Client: How does a small protein grip a site that mixes greasy side chains, histidines, charged groups and the backbone of a strand? My target is a CarD family transcriptional regulator from Acetobacteraceae.

Target sequence: MANRQVQGAAPREWTAEVAGEVLQAGDRVMHPAHGVGRVSHIAVEDVSGFSLEFVHVAFDEAQLTLRVPSNKVRSIGLRRIASRELIDAAMAVLQGRARSAKLVWTRRAQEYQAKINSGDPRVVAEVVRDLGRNAIAGVQSYSERAIYETALDRLACEIAVVEGIEKADAVTRINEQLTRATA

Starting 65-residue minibinder: SAVIIILFVLGYSGTFVELPNPELSKKLEKELIPFVEKEKKKKSEKELFFAAQRFVAKFAKENKQ

Predicted structure:
């Protein structure tokens, strides 16, 4: 009865971890579409005669709030900010050999978007790594650049929060990792 | 003031999106519905949900106060 992973990626430890953890007001969180947010509060609300617990998540930069049933947090890709160890692992992924699937662009784009939607910083770092050379060289189509910039922004935002630095500085670190010069 | 919940959120998640003001929420709803109807023909429910969230994120960025 095991469900097969659509994107072919290895199982992610963070998905199991999110399943077992309870979010609280004040927690910093990540969403693949909206970036870093914060749980503002959790409340039980009546919807069509049902009492449901909702997690309210504010995304200040995006200027929007999500109201998520607490049993759906994982399925919409919302998770707690990664540990420093996980961020370090994601940074190490950037040093790996860039890969390109042998697929036409439309299928590759779907796979890249699925990786971004996973929310796992290691998997998002793969997108940044794999698209980063063309981005730096300025040889990306508009659609490829849009995907790259989304992945870069998501990774940079999370590094910035975990490390307590500005997002621009996190972008600089990522770019340095991608182009890593030998001493 | 009134907070507008725009998307009966695709049946996938039960998630509601709230924007800072009701005029912006009405504009989003007007634009999001055609997008979802078009993409629904091409995408799984999960893919559609994330595409809708990306649309919302882009909209919010473009319409920052």

Consultant: It needs to cover the nonpolar patches while finding partners for the polar groups it buries. Every structure and outcome here is a computed prediction, with no measured affinity behind it. Each trial mutates the binder and is compared with the best design so far.

Client: What happens with p.Glu18Arg and p.Phe50Tyr?

Consultant: Computed binding goes down sharply, and no reliable pose emerges. Glu18, on the binder's strand, originally pairs backbones with target Thr65 and forms a salt bridge with target Arg67, which another arginine might repel. Phe50, in the binder's second helix, rests against target His31, Ile76 and Asn117. Either change could be responsible.

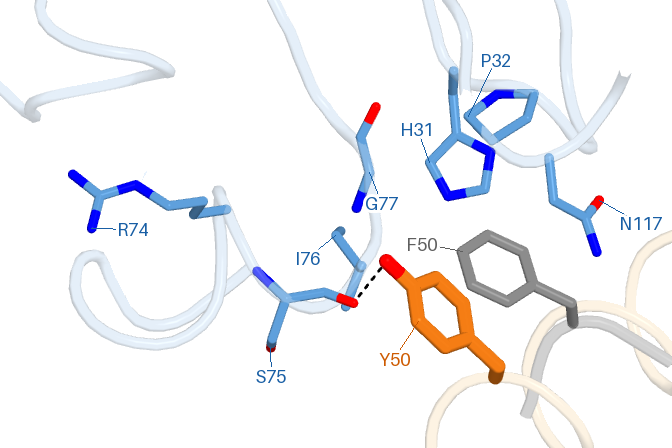
Position 50 in p.Phe50Tyr near target His31, Ile76 and Asn117, with the old side chain gray, the new one orange and target residues blue. Throughout, dashed lines are the polar contacts of just the one model drawn; the description keeps to bonds found in a majority of the models.

Client: What about p.Phe16Tyr, p.Phe50Val and p.Arg54Asn?

Consultant: This variant underperforms in silico. Tyr16 preserves the strand's contacts with target Phe54 and Arg67. Helix residue Asn54 trades arginine's packing on target Gln113 for a hydrogen bond to Asn117. The smaller Val50 loses target His31 and Ile76, a plausible cost.

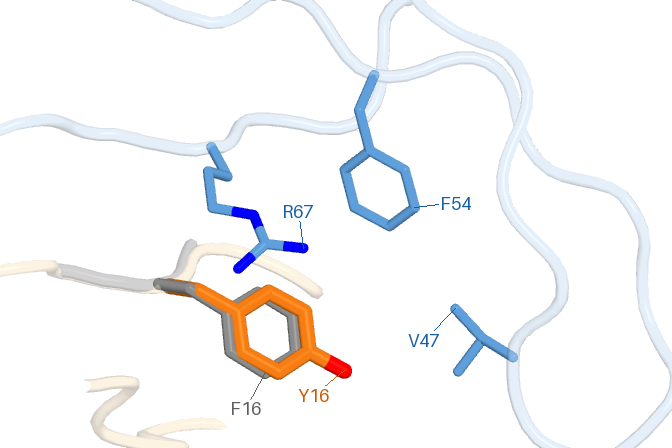
The p.Phe16Tyr mutation beside target Val47, Phe54 and Arg67.

Client: And p.Leu19Phe, p.Gln53Pro and p.Ala57Pro?

Consultant: They are predicted to be very harmful, leaving the pose uncertain. Leu19 and Ala57 only graze the target, but Gln53 lies against its His31 and hydrogen-bonds to its His34. Proline lacks a backbone amide hydrogen, so placing it at 53 and 57 probably disrupts the helix.

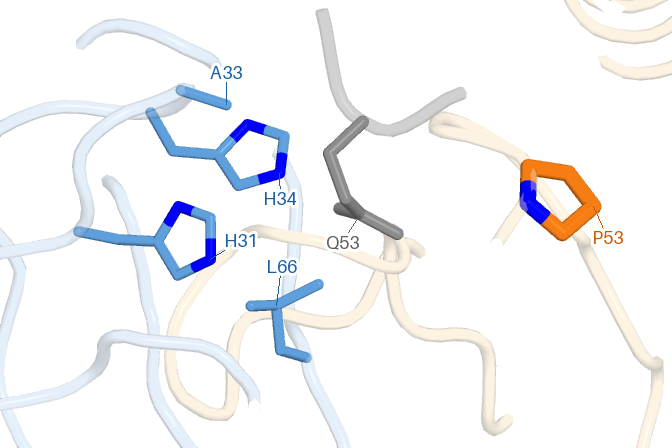
The p.Gln53Pro variant laid onto the earlier pose, near target His31 and His34.

Client: How do p.Gln53Phe and p.Ala57Leu fare?

Consultant: The pair is computed to be unfavorable, with no dependable pose. Both add nonpolar bulk where the helix faces target Ala33 and His34. Phenylalanine cannot reproduce glutamine's hydrogen bond, which may matter.

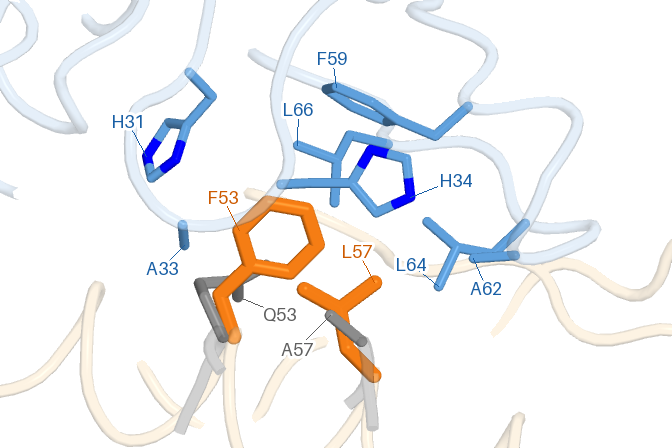
The p.Gln53Phe and p.Ala57Leu mutations near target His31, Ala33 and His34.

Client: Suppose we combine p.Thr15Trp, p.Glu18Trp and p.Ala60Leu?

Consultant: That underperforms badly in silico, and the binder cannot be placed with confidence. Loop residue Thr15 originally touches target Leu66, while helix residue Ala60 brushes target Ala62 and Leu64. The larger side chains may crowd the interface, and Glu18's salt bridge is forfeited.

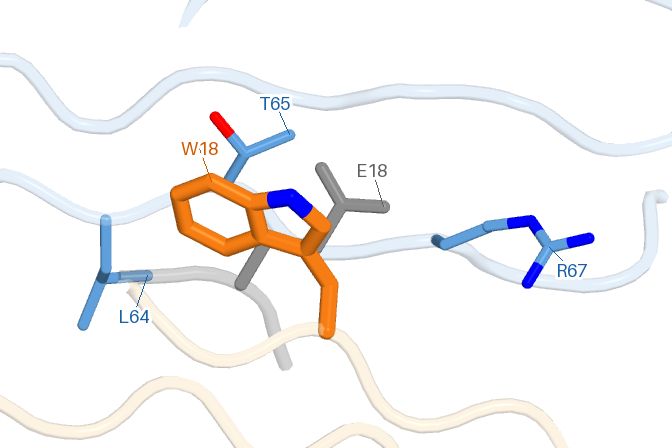
The p.Glu18Trp mutation near target Leu64, Thr65 and Arg67.

Client: What of p.Tyr12Phe with p.Phe50Tyr?

Consultant: Computed binding goes down, and the pose is unresolved. Removing the hydroxyl from loop residue Tyr12 eliminates its means of bonding to target Ser75's backbone. Adding one at 50 may bury a polar group without a partner. Their effects cannot be separated.

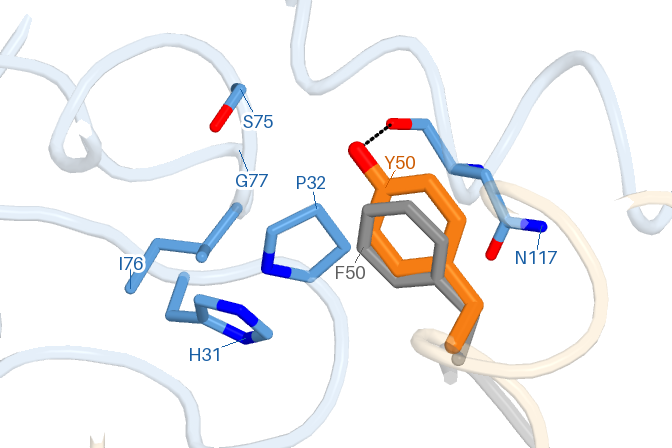
The p.Phe50Tyr mutation near target His31, Pro32, Ile76 and Asn117.

Client: How about p.Leu19Phe, p.Lys64Arg and p.Gln65His?

Consultant: These are predicted to be harmless, but bring no clear gain, so the starting design stays. Phe19 and binder Val17 now meet target Leu64. Arg64, in the binder's tail, retains lysine's hydrogen bond to target Glu61's backbone and adds packing there. His65 makes no lasting contact, where glutamine barely reaches target Gln63.

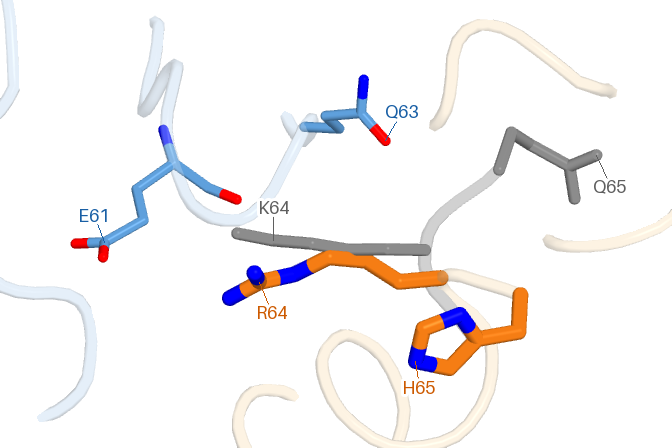
The p.Lys64Arg and p.Gln65His mutations near target Glu61 and Gln63.

Client: What do p.Thr15Val and p.Arg54Trp do?

Consultant: They outperform the start by a wide margin in silico, and both are carried forward. Val15 swaps threonine's contact with target Leu66 for Val68 and Ile76. Where arginine leans on target Gln113, Trp54 spreads across Pro32, Ala33, Ile116 and Thr150 and hydrogen-bonds to Asn117. Tryptophan's broad ring and NH donor seem suited to this mostly nonpolar patch with a polar rim, though valine may share the credit. Binder Phe50 also shifts from target Ile76 to Pro32.

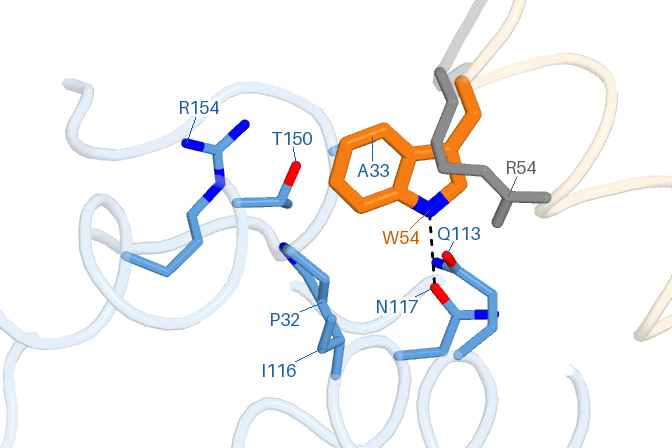
The p.Arg54Trp mutation among target Pro32, Ala33, Ile116, Asn117 and Thr150.

Client: On that design, what about p.Val15Gln and p.Leu19Gln?

Consultant: Computed binding goes down steeply. The pose shifts: Gln15 pairs backbones with target Thr65 instead of packing on Val68 and Ile76, Gln19 gives up target Leu64, and binder Phe16 loses target Phe54 and Arg67. Nonpolar side chains here probably help hold the strand in register.

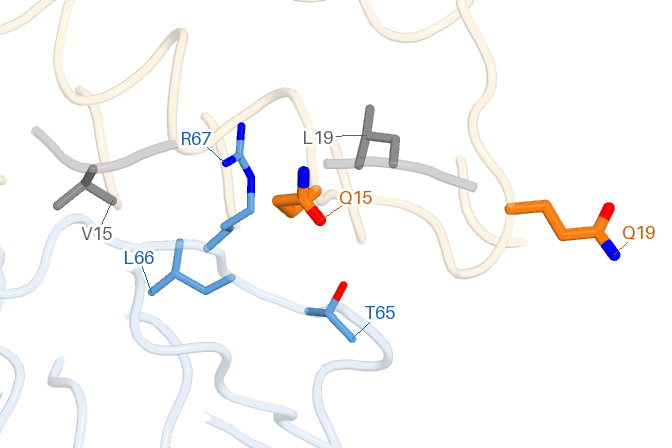
The p.Val15Gln and p.Leu19Gln mutations near target Thr65, Leu66 and Arg67, with the old binder laid onto the new pose.

Client: And p.Gln53Leu with p.Lys64Gly?

Consultant: The combination is computed to be strongly unfavorable. Leu53 still touches target His31 but cannot hydrogen-bond to His34, and Gly64 loses the bond to target Glu61. Binder residues 15, 19 and 20 also shed packing contacts. New contacts with target Ala10 and Pro11 apparently do not compensate.

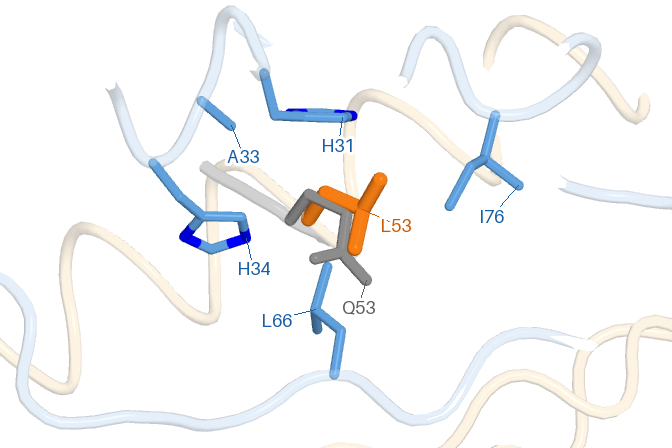
The p.Gln53Leu mutation near target His31, Ala33 and His34.

Client: What comes of p.Glu18His and p.Gln53Asn?

Consultant: They are predicted to be harmful. Asn53 keeps glutamine's contacts with both target histidines. His18 maintains the backbone pairing but packs on target Thr65 instead of Arg67, and binder Val15 loses target Ile76. Removing the negative charge near Arg67 may contribute, but the contacts do not settle it.

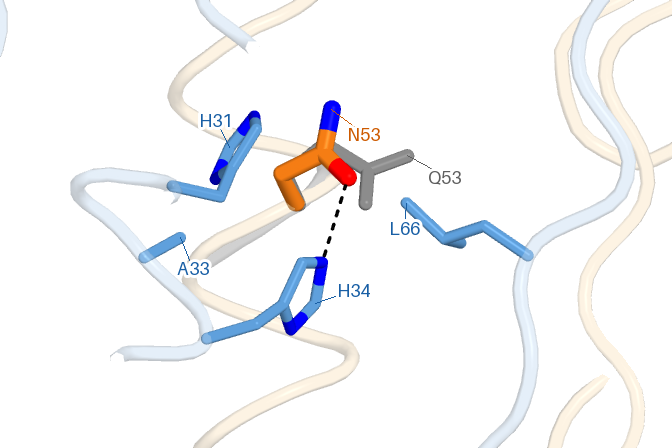
The p.Gln53Asn mutation near target His31 and His34.

Client: How do p.Ser13Thr, p.Gly14Lys and p.Ala57Phe compare?

Consultant: Computed binding is essentially unchanged, and they are not kept. In the loop, Thr13 firms up a faint contact with target Lys72, while Lys14 stays as peripheral as glycine. Phe57 extends beyond target Ala33 to His34, Glu61 and Ala62, and binder Lys61 gains a salt bridge with target Glu61. However, binder Val15 and Pro20 lose their packing, perhaps cancelling the gains.

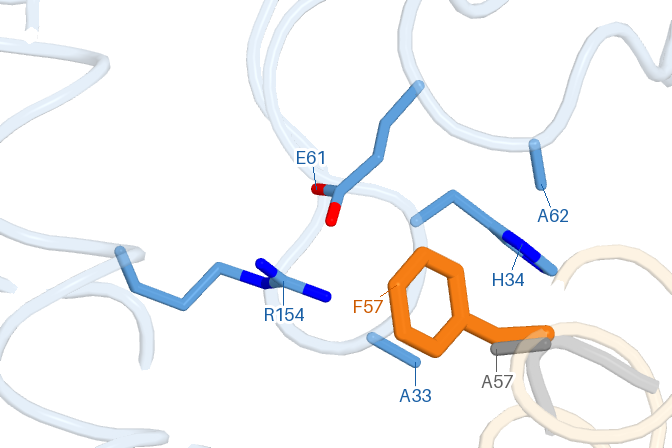
The p.Ala57Phe mutation near target Ala33, His34, Glu61 and Ala62.

Client: What about p.Glu18Lys, p.Pro20Ser and p.Phe50Asp?

Consultant: This set underperforms in silico, although Ser20 adds hydrogen bonds to target Gln63. Lys18 keeps its backbone pairing but loses contact with the like-charged target Arg67. Asp50 abandons target Pro32 and scarcely reaches Asn117, and binder Lys64 lets go of target Glu61. The lost ring and the reversed charge are both plausible causes.

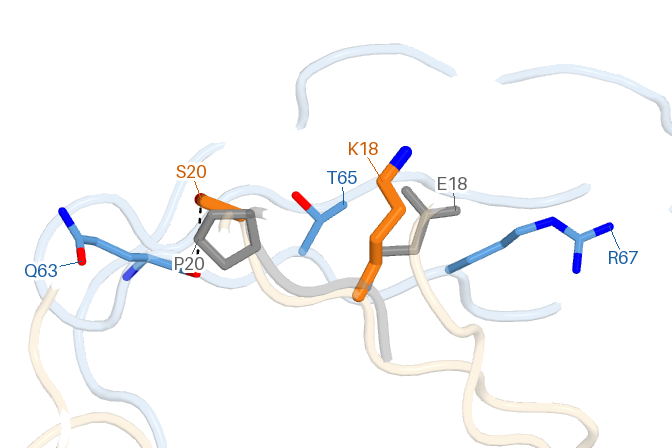
The p.Glu18Lys and p.Pro20Ser mutations near target Gln63, Thr65 and Arg67.

Client: And p.Pro20Ala, p.Lys46Arg and p.Phe49Tyr?

Consultant: Together they are predicted to be helpful, and all three join the best design so far. Ala20, just past the strand, keeps proline's packing on target Gln63 and adds a backbone hydrogen bond, plausibly through its newly available NH. In the helix, Tyr49 retains phenylalanine's contact with target Ile76 while hydrogen-bonding to that residue's backbone and to target His31. Arg46 only skims the target, where lysine has no stable contact. The new hydrogen bonds are the likeliest explanation.

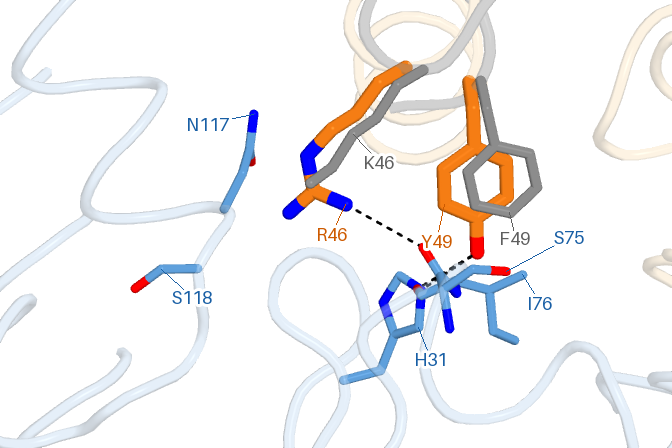
The p.Phe49Tyr and p.Lys46Arg mutations near target His31, Ile76 and Asn117.

Client: From there, what do p.Phe16Leu and p.Gln53Ser do?

Consultant: Computed binding goes down. Leu16 holds on to target Arg67 but loses the aromatic partner, target Phe54. Ser53 seems too short to engage target His31 and His34 properly, and binder Tyr49 loses its bond to target Ile76's backbone.

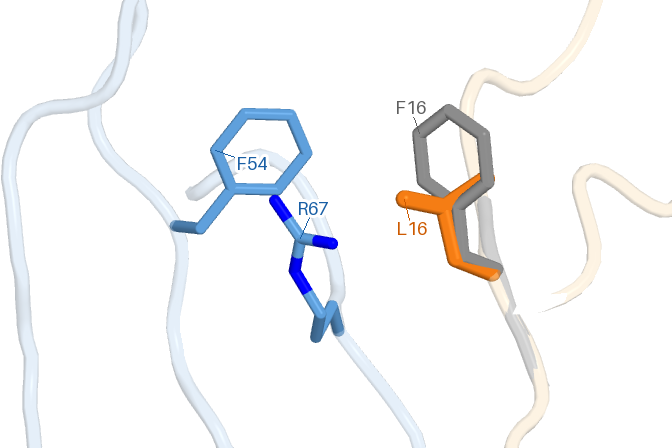
The p.Phe16Leu mutation near target Phe54 and Arg67.

Client: What about p.Ile5Glu with p.Gln53Ser?

Consultant: That is computed to be unfavorable. Binder position 5 has no persistent target contact either way, while Ser53 again gives up glutamine's hold on the target histidines. This points toward position 53, though Glu5 could affect the binder's own fold.

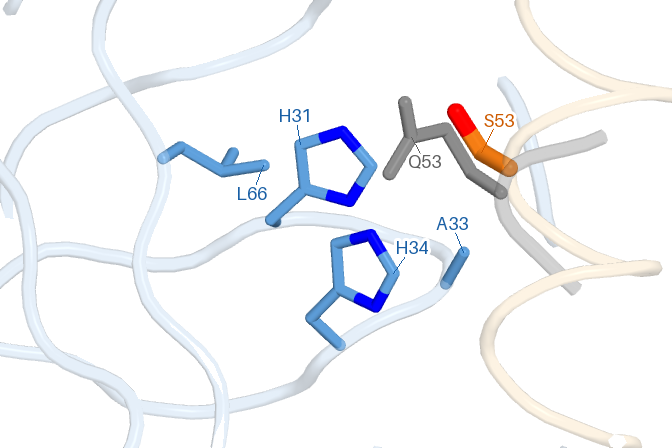
The p.Gln53Ser mutation near target His31, Ala33 and His34.

Client: Which design comes out best overall?

Consultant: The one carrying p.Thr15Val, p.Pro20Ala, p.Lys46Arg, p.Phe49Tyr and p.Arg54Trp. It far outperforms the start in silico, with a confidently predicted interface.

Final sequence: SAVIIILFVLGYSGVFVELANPELSKKLEKELIPFVEKEKKKKSERELYFAAQWFVAKFAKENKQ

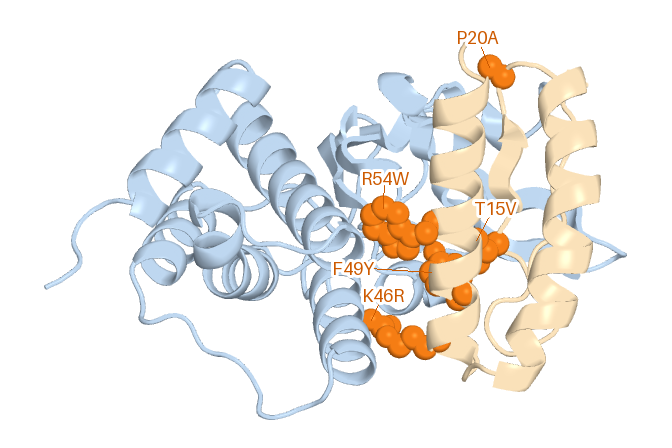
The whole final complex, with the target pale blue, the binder pale orange and side chains that differ from the start as orange spheres.

Client: So what does this target want from a binder?

Consultant: The predictions favor a paired strand and a closely fitted helix, though grouped mutations make each preference an inference. Binder positions 16, 18 and 20 bond backbone to backbone with target Arg67, Thr65 and Gln63, so a free NH suits position 20. Nonpolar residues at 15, 17 and 19 cover target Val68, Leu66 and Leu64, an aromatic ring at 16 meets target Phe54, and glutamate remains preferred at 18.

On the helix, they favor Tyr49 for target His31 and Ile76, Phe50 for Pro32 and Asn117, Gln53 for the histidines, and Trp54 for the patch around Pro32 and Ile116. Tyr12 and a long basic side chain at 64 secure the edges.

They disfavor prolines within the helix, glutamines at 15 and 19, positive charge at 18, and replacing Phe50 or Gln53. Added bulk appears to pay only when the existing contacts largely survive.